Side-chain swaps in an antibody Fv against MurR

The target was the HTH-type transcriptional regulator MurR from Lysinibacillus.

Target sequence: MNLLDRMRDQFHSFTEKEQVIASYIIQRTSIQNENITVLAKELNTSPATITRFCKKVGCKSFIEMKMELERGAAIHKSLNNQRT

Starting Fv and first reference, numbered sequentially along each chain: VH: EVQLQESGPSLVKPSQTLSLTCSVTGDSVTNNPWSWIRKFPGNKLEYMGYITRSGKTSYHPSLKSRISITRDTSKNQHYLQLSSVTTEDTATYYCANVFRDYWGEGTLVTVSA VL: DIVLTQSPATLSVTPGDSVSLSCRASQSVGSDLHWYQQKSHESPRLLIKYASTLQSGIPSRFSGSGSGTDFTLSINSVETEDFGMYFCQQDYRDPFTFGGGTKLEIK

This is the structural model for those sequences.
Amino acid sequence: MNLLDRMRDQFHSFTEKEQVIASYIIQRTSIQNENITVLAKELNTSPATITRFCKKVGCKSFIEMKMELERGAAIHKSLNNQRT
Amino acid sequence: EVQLQESGPSLVKPSQTLSLTCSVTGDSVTNNPWSWIRKFPGNKLEYMGYITRSGKTSYHPSLKSRISITRDTSKNQHYLQLSSVTTEDTATYYCANVFRDYWGEGTLVTVSA
Amino acid sequence: DIVLTQSPATLSVTPGDSVSLSCRASQSVGSDLHWYQQKSHESPRLLIKYASTLQSGIPSRFSGSGSGTDFTLSINSVETEDFGMYFCQQDYRDPFTFGGGTKLEIK
Repeated sequence: MNLLDRMRDQFHSFTEKEQVIASYIIQRTSIQNENITVLAKELNTSPATITRFCKKVGCKSFIEMKMELERGAAIHKSLNNQRT
Repeated sequence: EVQLQESGPSLVKPSQTLSLTCSVTGDSVTNNPWSWIRKFPGNKLEYMGYITRSGKTSYHPSLKSRISITRDTSKNQHYLQLSSVTTEDTATYYCANVFRDYWGEGTLVTVSA
Repeated sequence: DIVLTQSPATLSVTPGDSVSLSCRASQSVGSDLHWYQQKSHESPRLLIKYASTLQSGIPSRFSGSGSGTDFTLSINSVETEDFGMYFCQQDYRDPFTFGGGTKLEIK
């Protein structure tokens, strides 16, 4: 189960702040350019809260979460390219 | 391609407000968090602050009472205002995105009587 | 504030020499440490992102290493276009800060 599917499956068990973080990530095609401190400011939370959220969904860090999201996108694109 | 260009006065008198404009072309001003950085005589850089995609700001504590970073989405610009300037505010001012992939050319602002 | 201390302040070298520039943080910044080059009358240019990621268009003679508090920018076989100022910068914690810079100059 990829990371986005885990977030969607757990969404209703997240706190209000966790739902804000999850919704932001789910709605974007990539977060590779995000800085955790700037994102925390954007979402009216703290870097520590974002880090705890990453750990809650099975990532060690925000950097690892960004890498796992990118890996999932590459797998999906590879499966679609089989049609050509 | 994203391009940034600073504009504003090159000379400001002490106690006045320094106002600079960063014009963004090639992307919407709302698609990046934007920052202002300045370089003092003697090659020291200061990260002055930034504005997030939704308009929230973070400022260097030493500037917090004097600085304002704002934007105008209809003009695709973001702005720096620095009030109550002194000669110590003489610097080259740069706009950049927070990720520092895109920099303006910089503008020298001199504060002198 | 997280203080970034760069050393040496000035490094005088001959083209072809290999050099290392140090950046030391007053507290851990993880890997949120970036390197810039600034030549006279130019805007800063991002060389290395996240301690070790070489940016597109930057020559492979540049490399970065380190994590936590101790970081190094290395230049293998310095070329004449490499002379100028080098800065490290952290975006781990507000306020974001720059190091004091290292001047790389011809000698």

All structures and outcomes here were computed, and none was checked by experiment.

The first mutant changed VH Phe99, which lay against target Asn33 and Glu34, to Tyr. The predicted outcome was a large loss of binding. No reliable pose emerged, perhaps because the site could not accommodate a hydroxyl on that rigid ring.

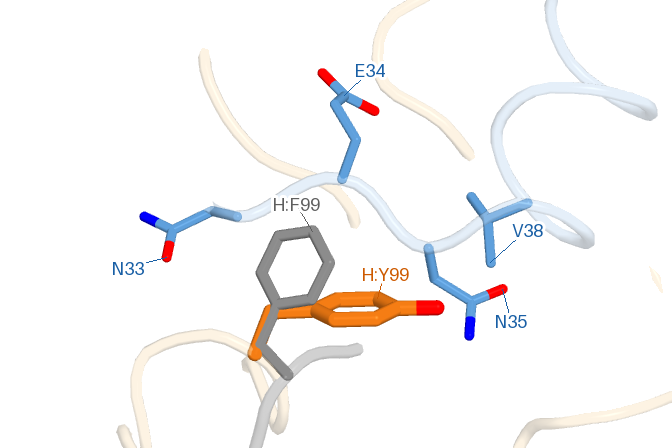
VH Phe99 to Tyr, overlaid on the reference pose near target Asn33 and Glu34, with the old side chain gray, the new one orange and target residues blue. Only one of the repeated predictions is pictured each time, with dashes for its possible hydrogen bonds; some don't hold up in repeat predictions, and the text doesn't count them.

Next came VH Ser54 to Asp, VL Tyr92 to His and VL Asp94 to Glu. Ser54 had hydrogen-bonded to target Glu42, while target Thr37 had bonded to the Tyr92 backbone and grazed Asp94. The swaps badly hurt predicted binding. The complex was too uncertain to read, though an Asp beside Glu42 could have been repelled.

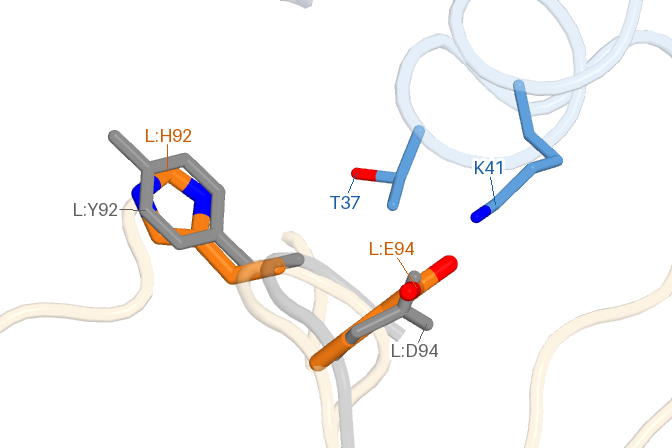
VL Tyr92 to His and Asp94 to Glu, overlaid on the reference pose near target Thr37 and Lys41.

VH Thr52 to Ile, Arg53 to Lys and Thr57 to Val were combined. Thr52 had hydrogen-bonded to target Glu42, Arg53 had salt-bridged to target Glu34, and the Thr57 backbone had bonded to target Lys41. This mutant was expected to be far less able to bind. It found no dependable placement; losing the Thr52 hydroxyl was one possible cause.

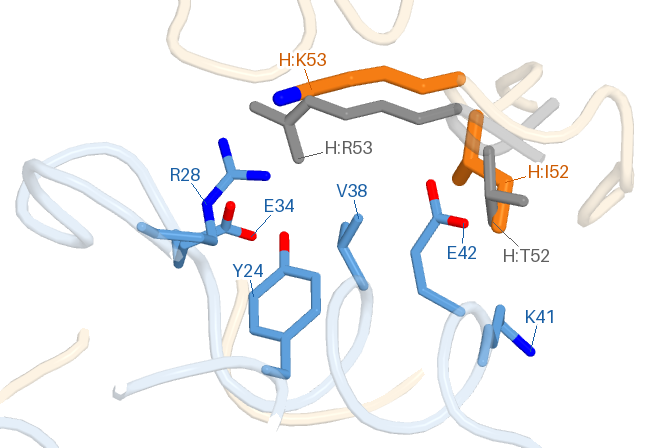
VH Arg53 to Lys and Thr52 to Ile, with target Glu34, Lys41 and Glu42.

VL Tyr92 to Glu and Asp94 to Asn changed the backbone partner of target Thr37 and its lightly touching neighbor. The computed result was a steep loss of binding. Without a trustworthy pose, the cause stayed unclear.

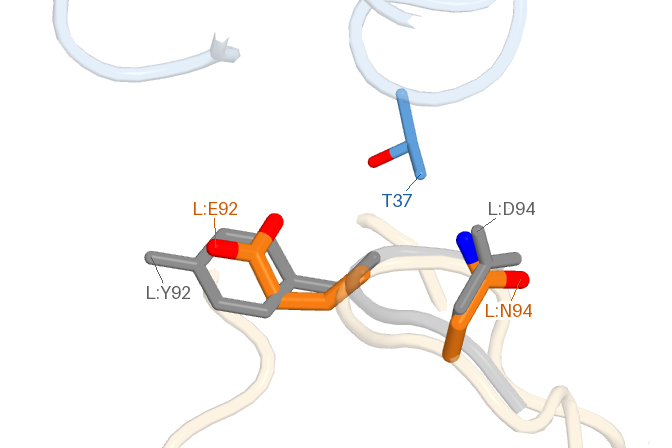
VL Tyr92 to Glu and Asp94 to Asn, overlaid on the reference pose near target Thr37.

VH Thr52 to Asn and Ser54 to Arg replaced two hydrogen-bond partners of target Glu42. Predicted binding suffered greatly, and the placement was uncertain. Although Arg offered the opposite charge, Glu42 may have been better served by short hydroxyl side chains.

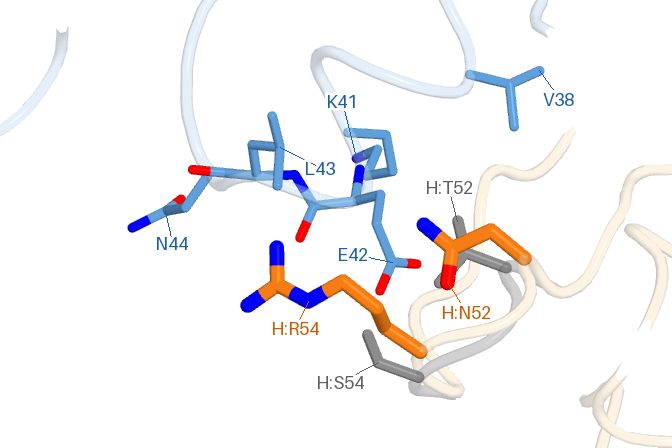
VH Ser54 to Arg and Thr52 to Asn, overlaid on the reference pose near target Lys41 and Glu42.

VH Lys56 to Ala shortened a residue that rested on target Lys41 and Glu42 and hydrogen-bonded to the Glu42 backbone. The mutant was modelled as much less able to bind. No convincing complex formed, suggesting that the reach or charge of Lys mattered.

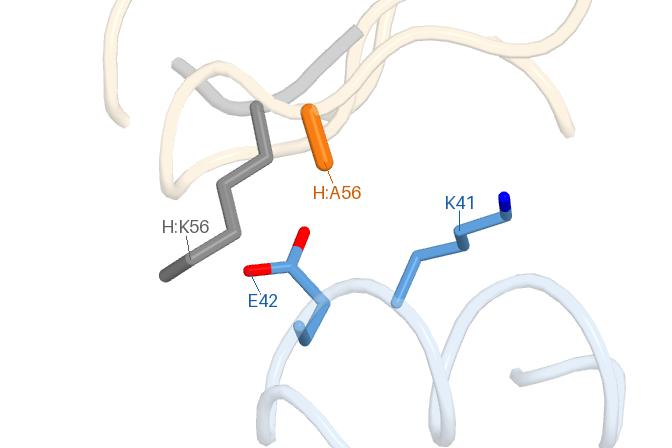
VH Lys56 to Ala, with target Lys41 and Glu42.

VH Lys56 to Tyr put a ring at that same contact with target Lys41 and Glu42. The predicted outcome was another large loss, again with no settled pose. Bulk apparently could not substitute for a flexible, positively charged chain.

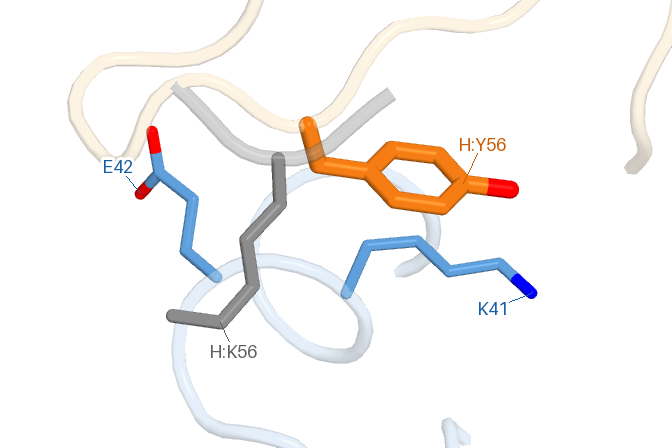
VH Lys56 to Tyr, with target Lys41 and Glu42.

The next mutant carried VH Phe99 to Glu, VL Asp32 to Tyr and VL Phe96 to Met. Phe99 had met target Asn33 and Glu34, Asp32 had brushed target Ile63, and Phe96 had covered target Thr37 and Val38. The swaps helped predicted binding, and this became the reference. Glu99 kept the old contacts, added Asn35 and formed a salt bridge with target Lys66. Tyr32 settled against target Ile36 and Ile63, while Met96 retained only Thr37. Charge pairing and hydrophobic packing probably contributed, but no swap was isolated.

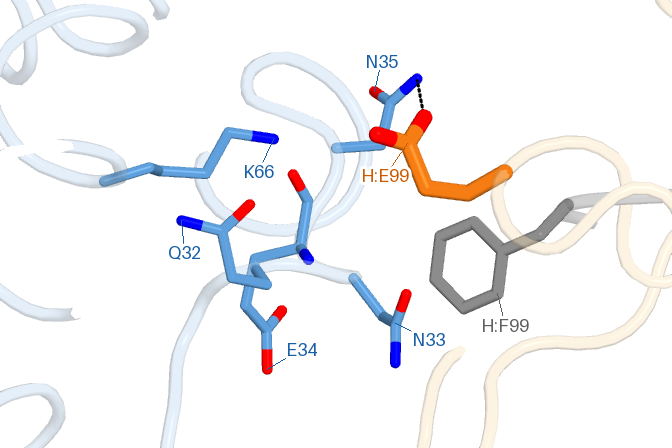
VH Phe99 to Glu, with target Asn33, Glu34, Asn35 and Lys66.

VH Glu99 to Asp and VL Tyr32 to Glu altered the partners of target Lys66 and of the two target isoleucines. This left the Fv less able to bind in the prediction. Asp99 hydrogen-bonded to target Asn35 but lacked the salt bridge, and Glu32 only skimmed Ile36. A charged residue likely suited that hydrophobic patch poorly.

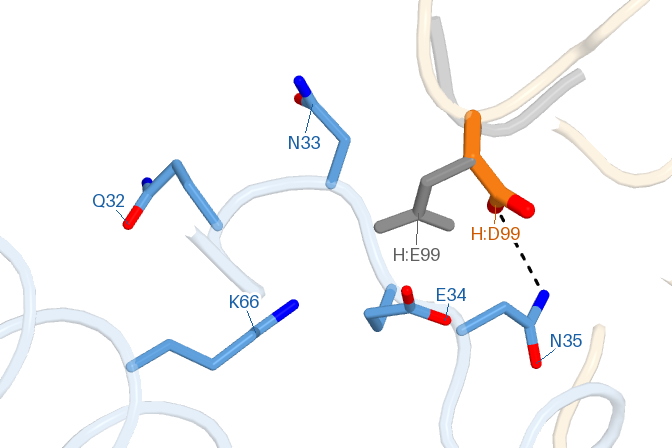
VH Glu99 to Asp, with target Asn35 and Lys66.

VH Glu99 to Asp was then paired with VL Tyr32 to Leu, at the same Lys66 and isoleucine contacts. The computed outcome was a large loss of binding. Asp99 did reach target Lys66, but the pose shifted, Leu32 scarcely met target Ile36, and VL Met96 left target Thr37. A salt bridge and a smaller hydrophobic residue were apparently not enough.

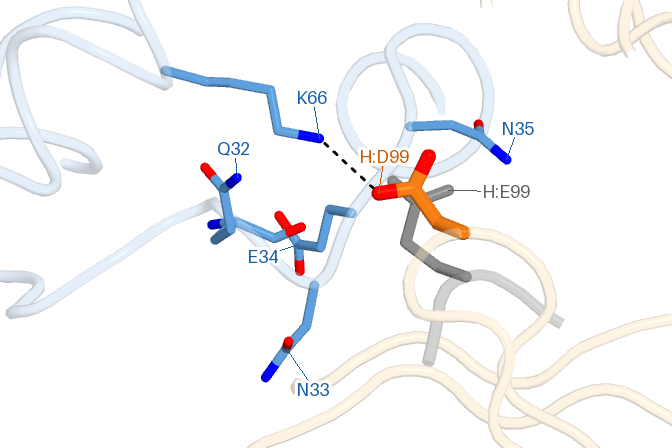
VH Glu99 to Asp, with target Asn33, Asn35 and Lys66.

VH Ser58 to Trp enlarged a residue that only grazed target Lys41. It helped predicted binding and was carried into the reference. The contacts did not explain why: Trp58 remained marginal, and VH Lys56 and Thr57 lost their contacts with Lys41.

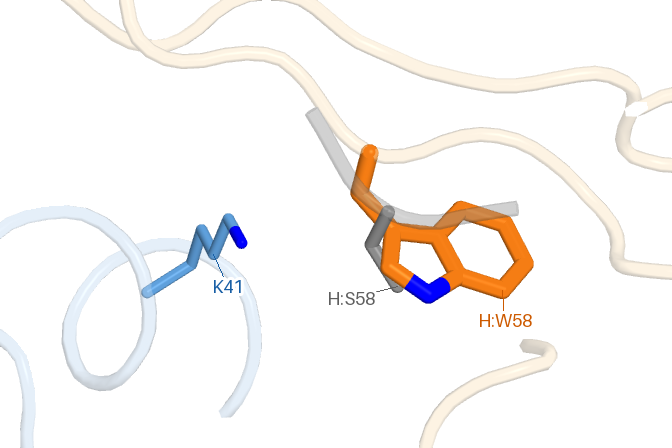
VH Ser58 to Trp, with target Lys41.

VH Arg53 to Gln came with VL Tyr92 to Ile. Arg53 had bonded to target Tyr24, Ser30, Glu34 and Glu42 while lying near the like-charged Arg28; Tyr92 had touched target Thr37 and Pro47. The mutant was expected to bind about as well, and the reference stayed. Gln53 hydrogen-bonded to Arg28 and Glu34, and both positions kept their backbone bonds. Relief from repulsion may have offset the lost salt bridge.

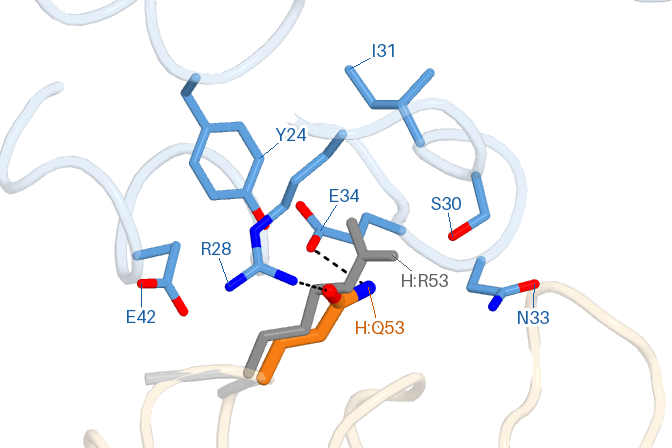
VH Arg53 to Gln, with target Tyr24, Arg28, Glu34 and Glu42.

VH Val98 to Thr and VL Gly30 to Asp changed residues with no lasting target contact. The predicted outcome was a gain in binding, making this the reference. Thr98 just reached target Asn35, and Asp30 still made no steady contact. VL Tyr32 added target Phe62 and VH Thr57 regained its bond to target Lys41, so the benefit may have been indirect.

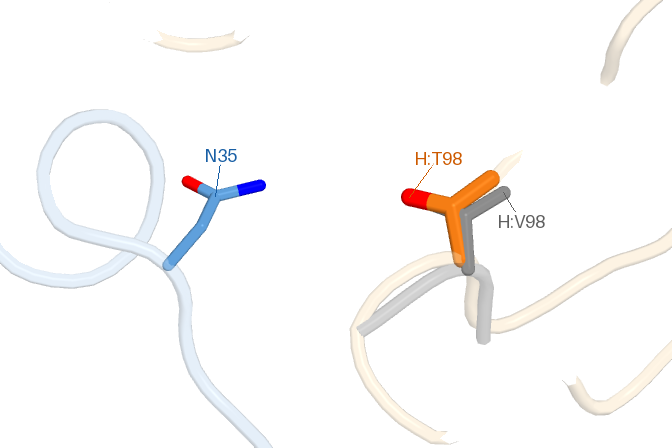
VH Val98 to Thr, with target Asn35.

VH Pro33 to Phe, Tyr50 to Arg and Arg53 to Ser followed. Pro33 had rested on target Asn33, Glu34 and Val38, Tyr50 on target Val38 and Lys41, and Arg53 had held its polar network around Glu34. The swaps hurt predicted binding and were dropped. Phe33 met target Asn35 and Val38, Arg50 kept only Val38, and VH Thr52 lost target Lys41 and Glu42. Ser53 lost all steady contact, probably being too short.

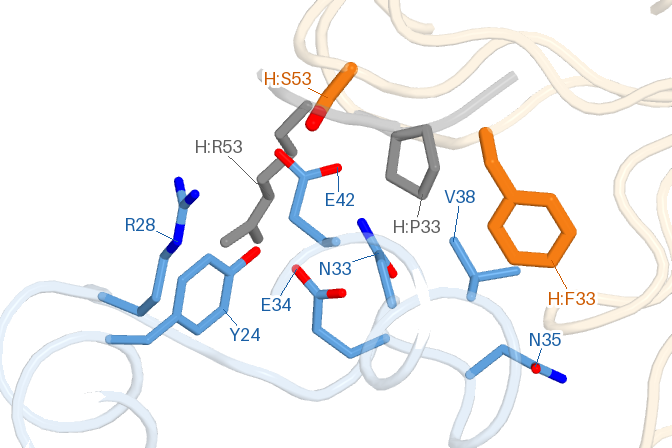
VH Arg53 to Ser and Pro33 to Phe, with target Arg28, Glu34, Asn35 and Val38.

VH Tyr50 to Ile removed the ring lying on target Val38 and Lys41. The mutant was computed to be far less able to bind. Ile50 still touched both, but VH Arg53, Lys56 and Thr57 each lost contacts, suggesting that the ring helped position that loop.

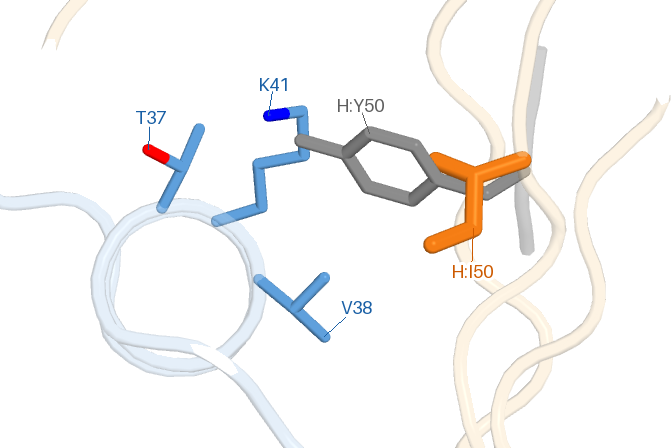
VH Tyr50 to Ile, with target Val38 and Lys41.

VH Tyr50 to Ala and Arg100 to Leu replaced that ring and a residue lying against target Asn33. The predicted outcome was a large loss of binding. Ala50 retained only target Val38, Leu100 made no stable contact, and VH Pro33 lost its packing. This again fitted a supporting role for Tyr50, although the Arg100 swap could have contributed.

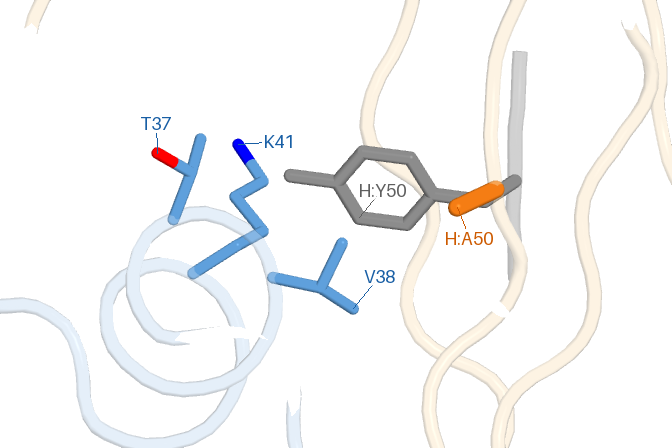
VH Tyr50 to Ala, with target Val38 and Lys41.

The best design carried VH Ser58 to Trp, Val98 to Thr and Phe99 to Glu, with VL Gly30 to Asp, Asp32 to Tyr and Phe96 to Met. It was predicted to bind far better than the starting Fv, with a confidently modelled interface.

Final sequence: VH: EVQLQESGPSLVKPSQTLSLTCSVTGDSVTNNPWSWIRKFPGNKLEYMGYITRSGKTWYHPSLKSRISITRDTSKNQHYLQLSSVTTEDTATYYCANTERDYWGEGTLVTVSA VL: DIVLTQSPATLSVTPGDSVSLSCRASQSVDSYLHWYQQKSHESPRLLIKYASTLQSGIPSRFSGSGSGTDFTLSINSVETEDFGMYFCQQDYRDPMTFGGGTKLEIK

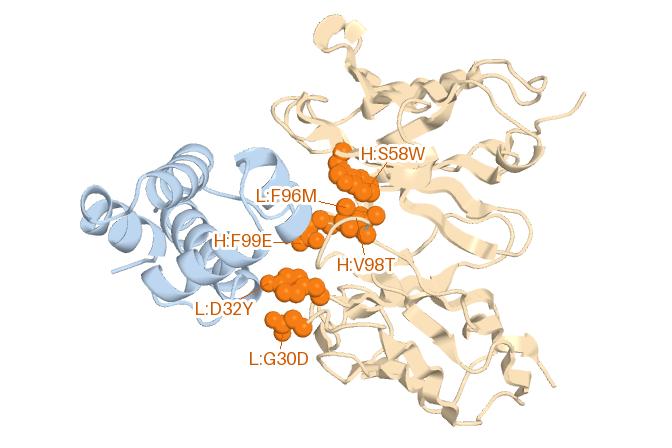
The final complex, with the target pale blue, the Fv pale orange and side chains that differ from the start as orange spheres.

For this target, the predictions favored short hydroxyl residues at VH 52 and 54 and Lys at VH 56 around target Glu42, with Tyr at VH 50 over target Val38 and Lys41. VH 53 suited a long polar side chain, Arg or Gln, reaching target Glu34. Glu at VH 99 toward target Lys66 and Tyr at VL 32 on target Ile36, Phe62 and Ile63 were favored as a combination. Target Thr37 was held largely by the backbone of VL 91 to 93, and Trp at VH 58 helped for no evident reason.

The clearest things to avoid, by prediction, were Tyr at VH 99, Ala or Tyr at VH 56, and Ile at VH 50. Replacing the hydroxyls facing target Glu42, or shortening VH 99 while removing the VL 32 ring, was also disfavored, though only in combined swaps.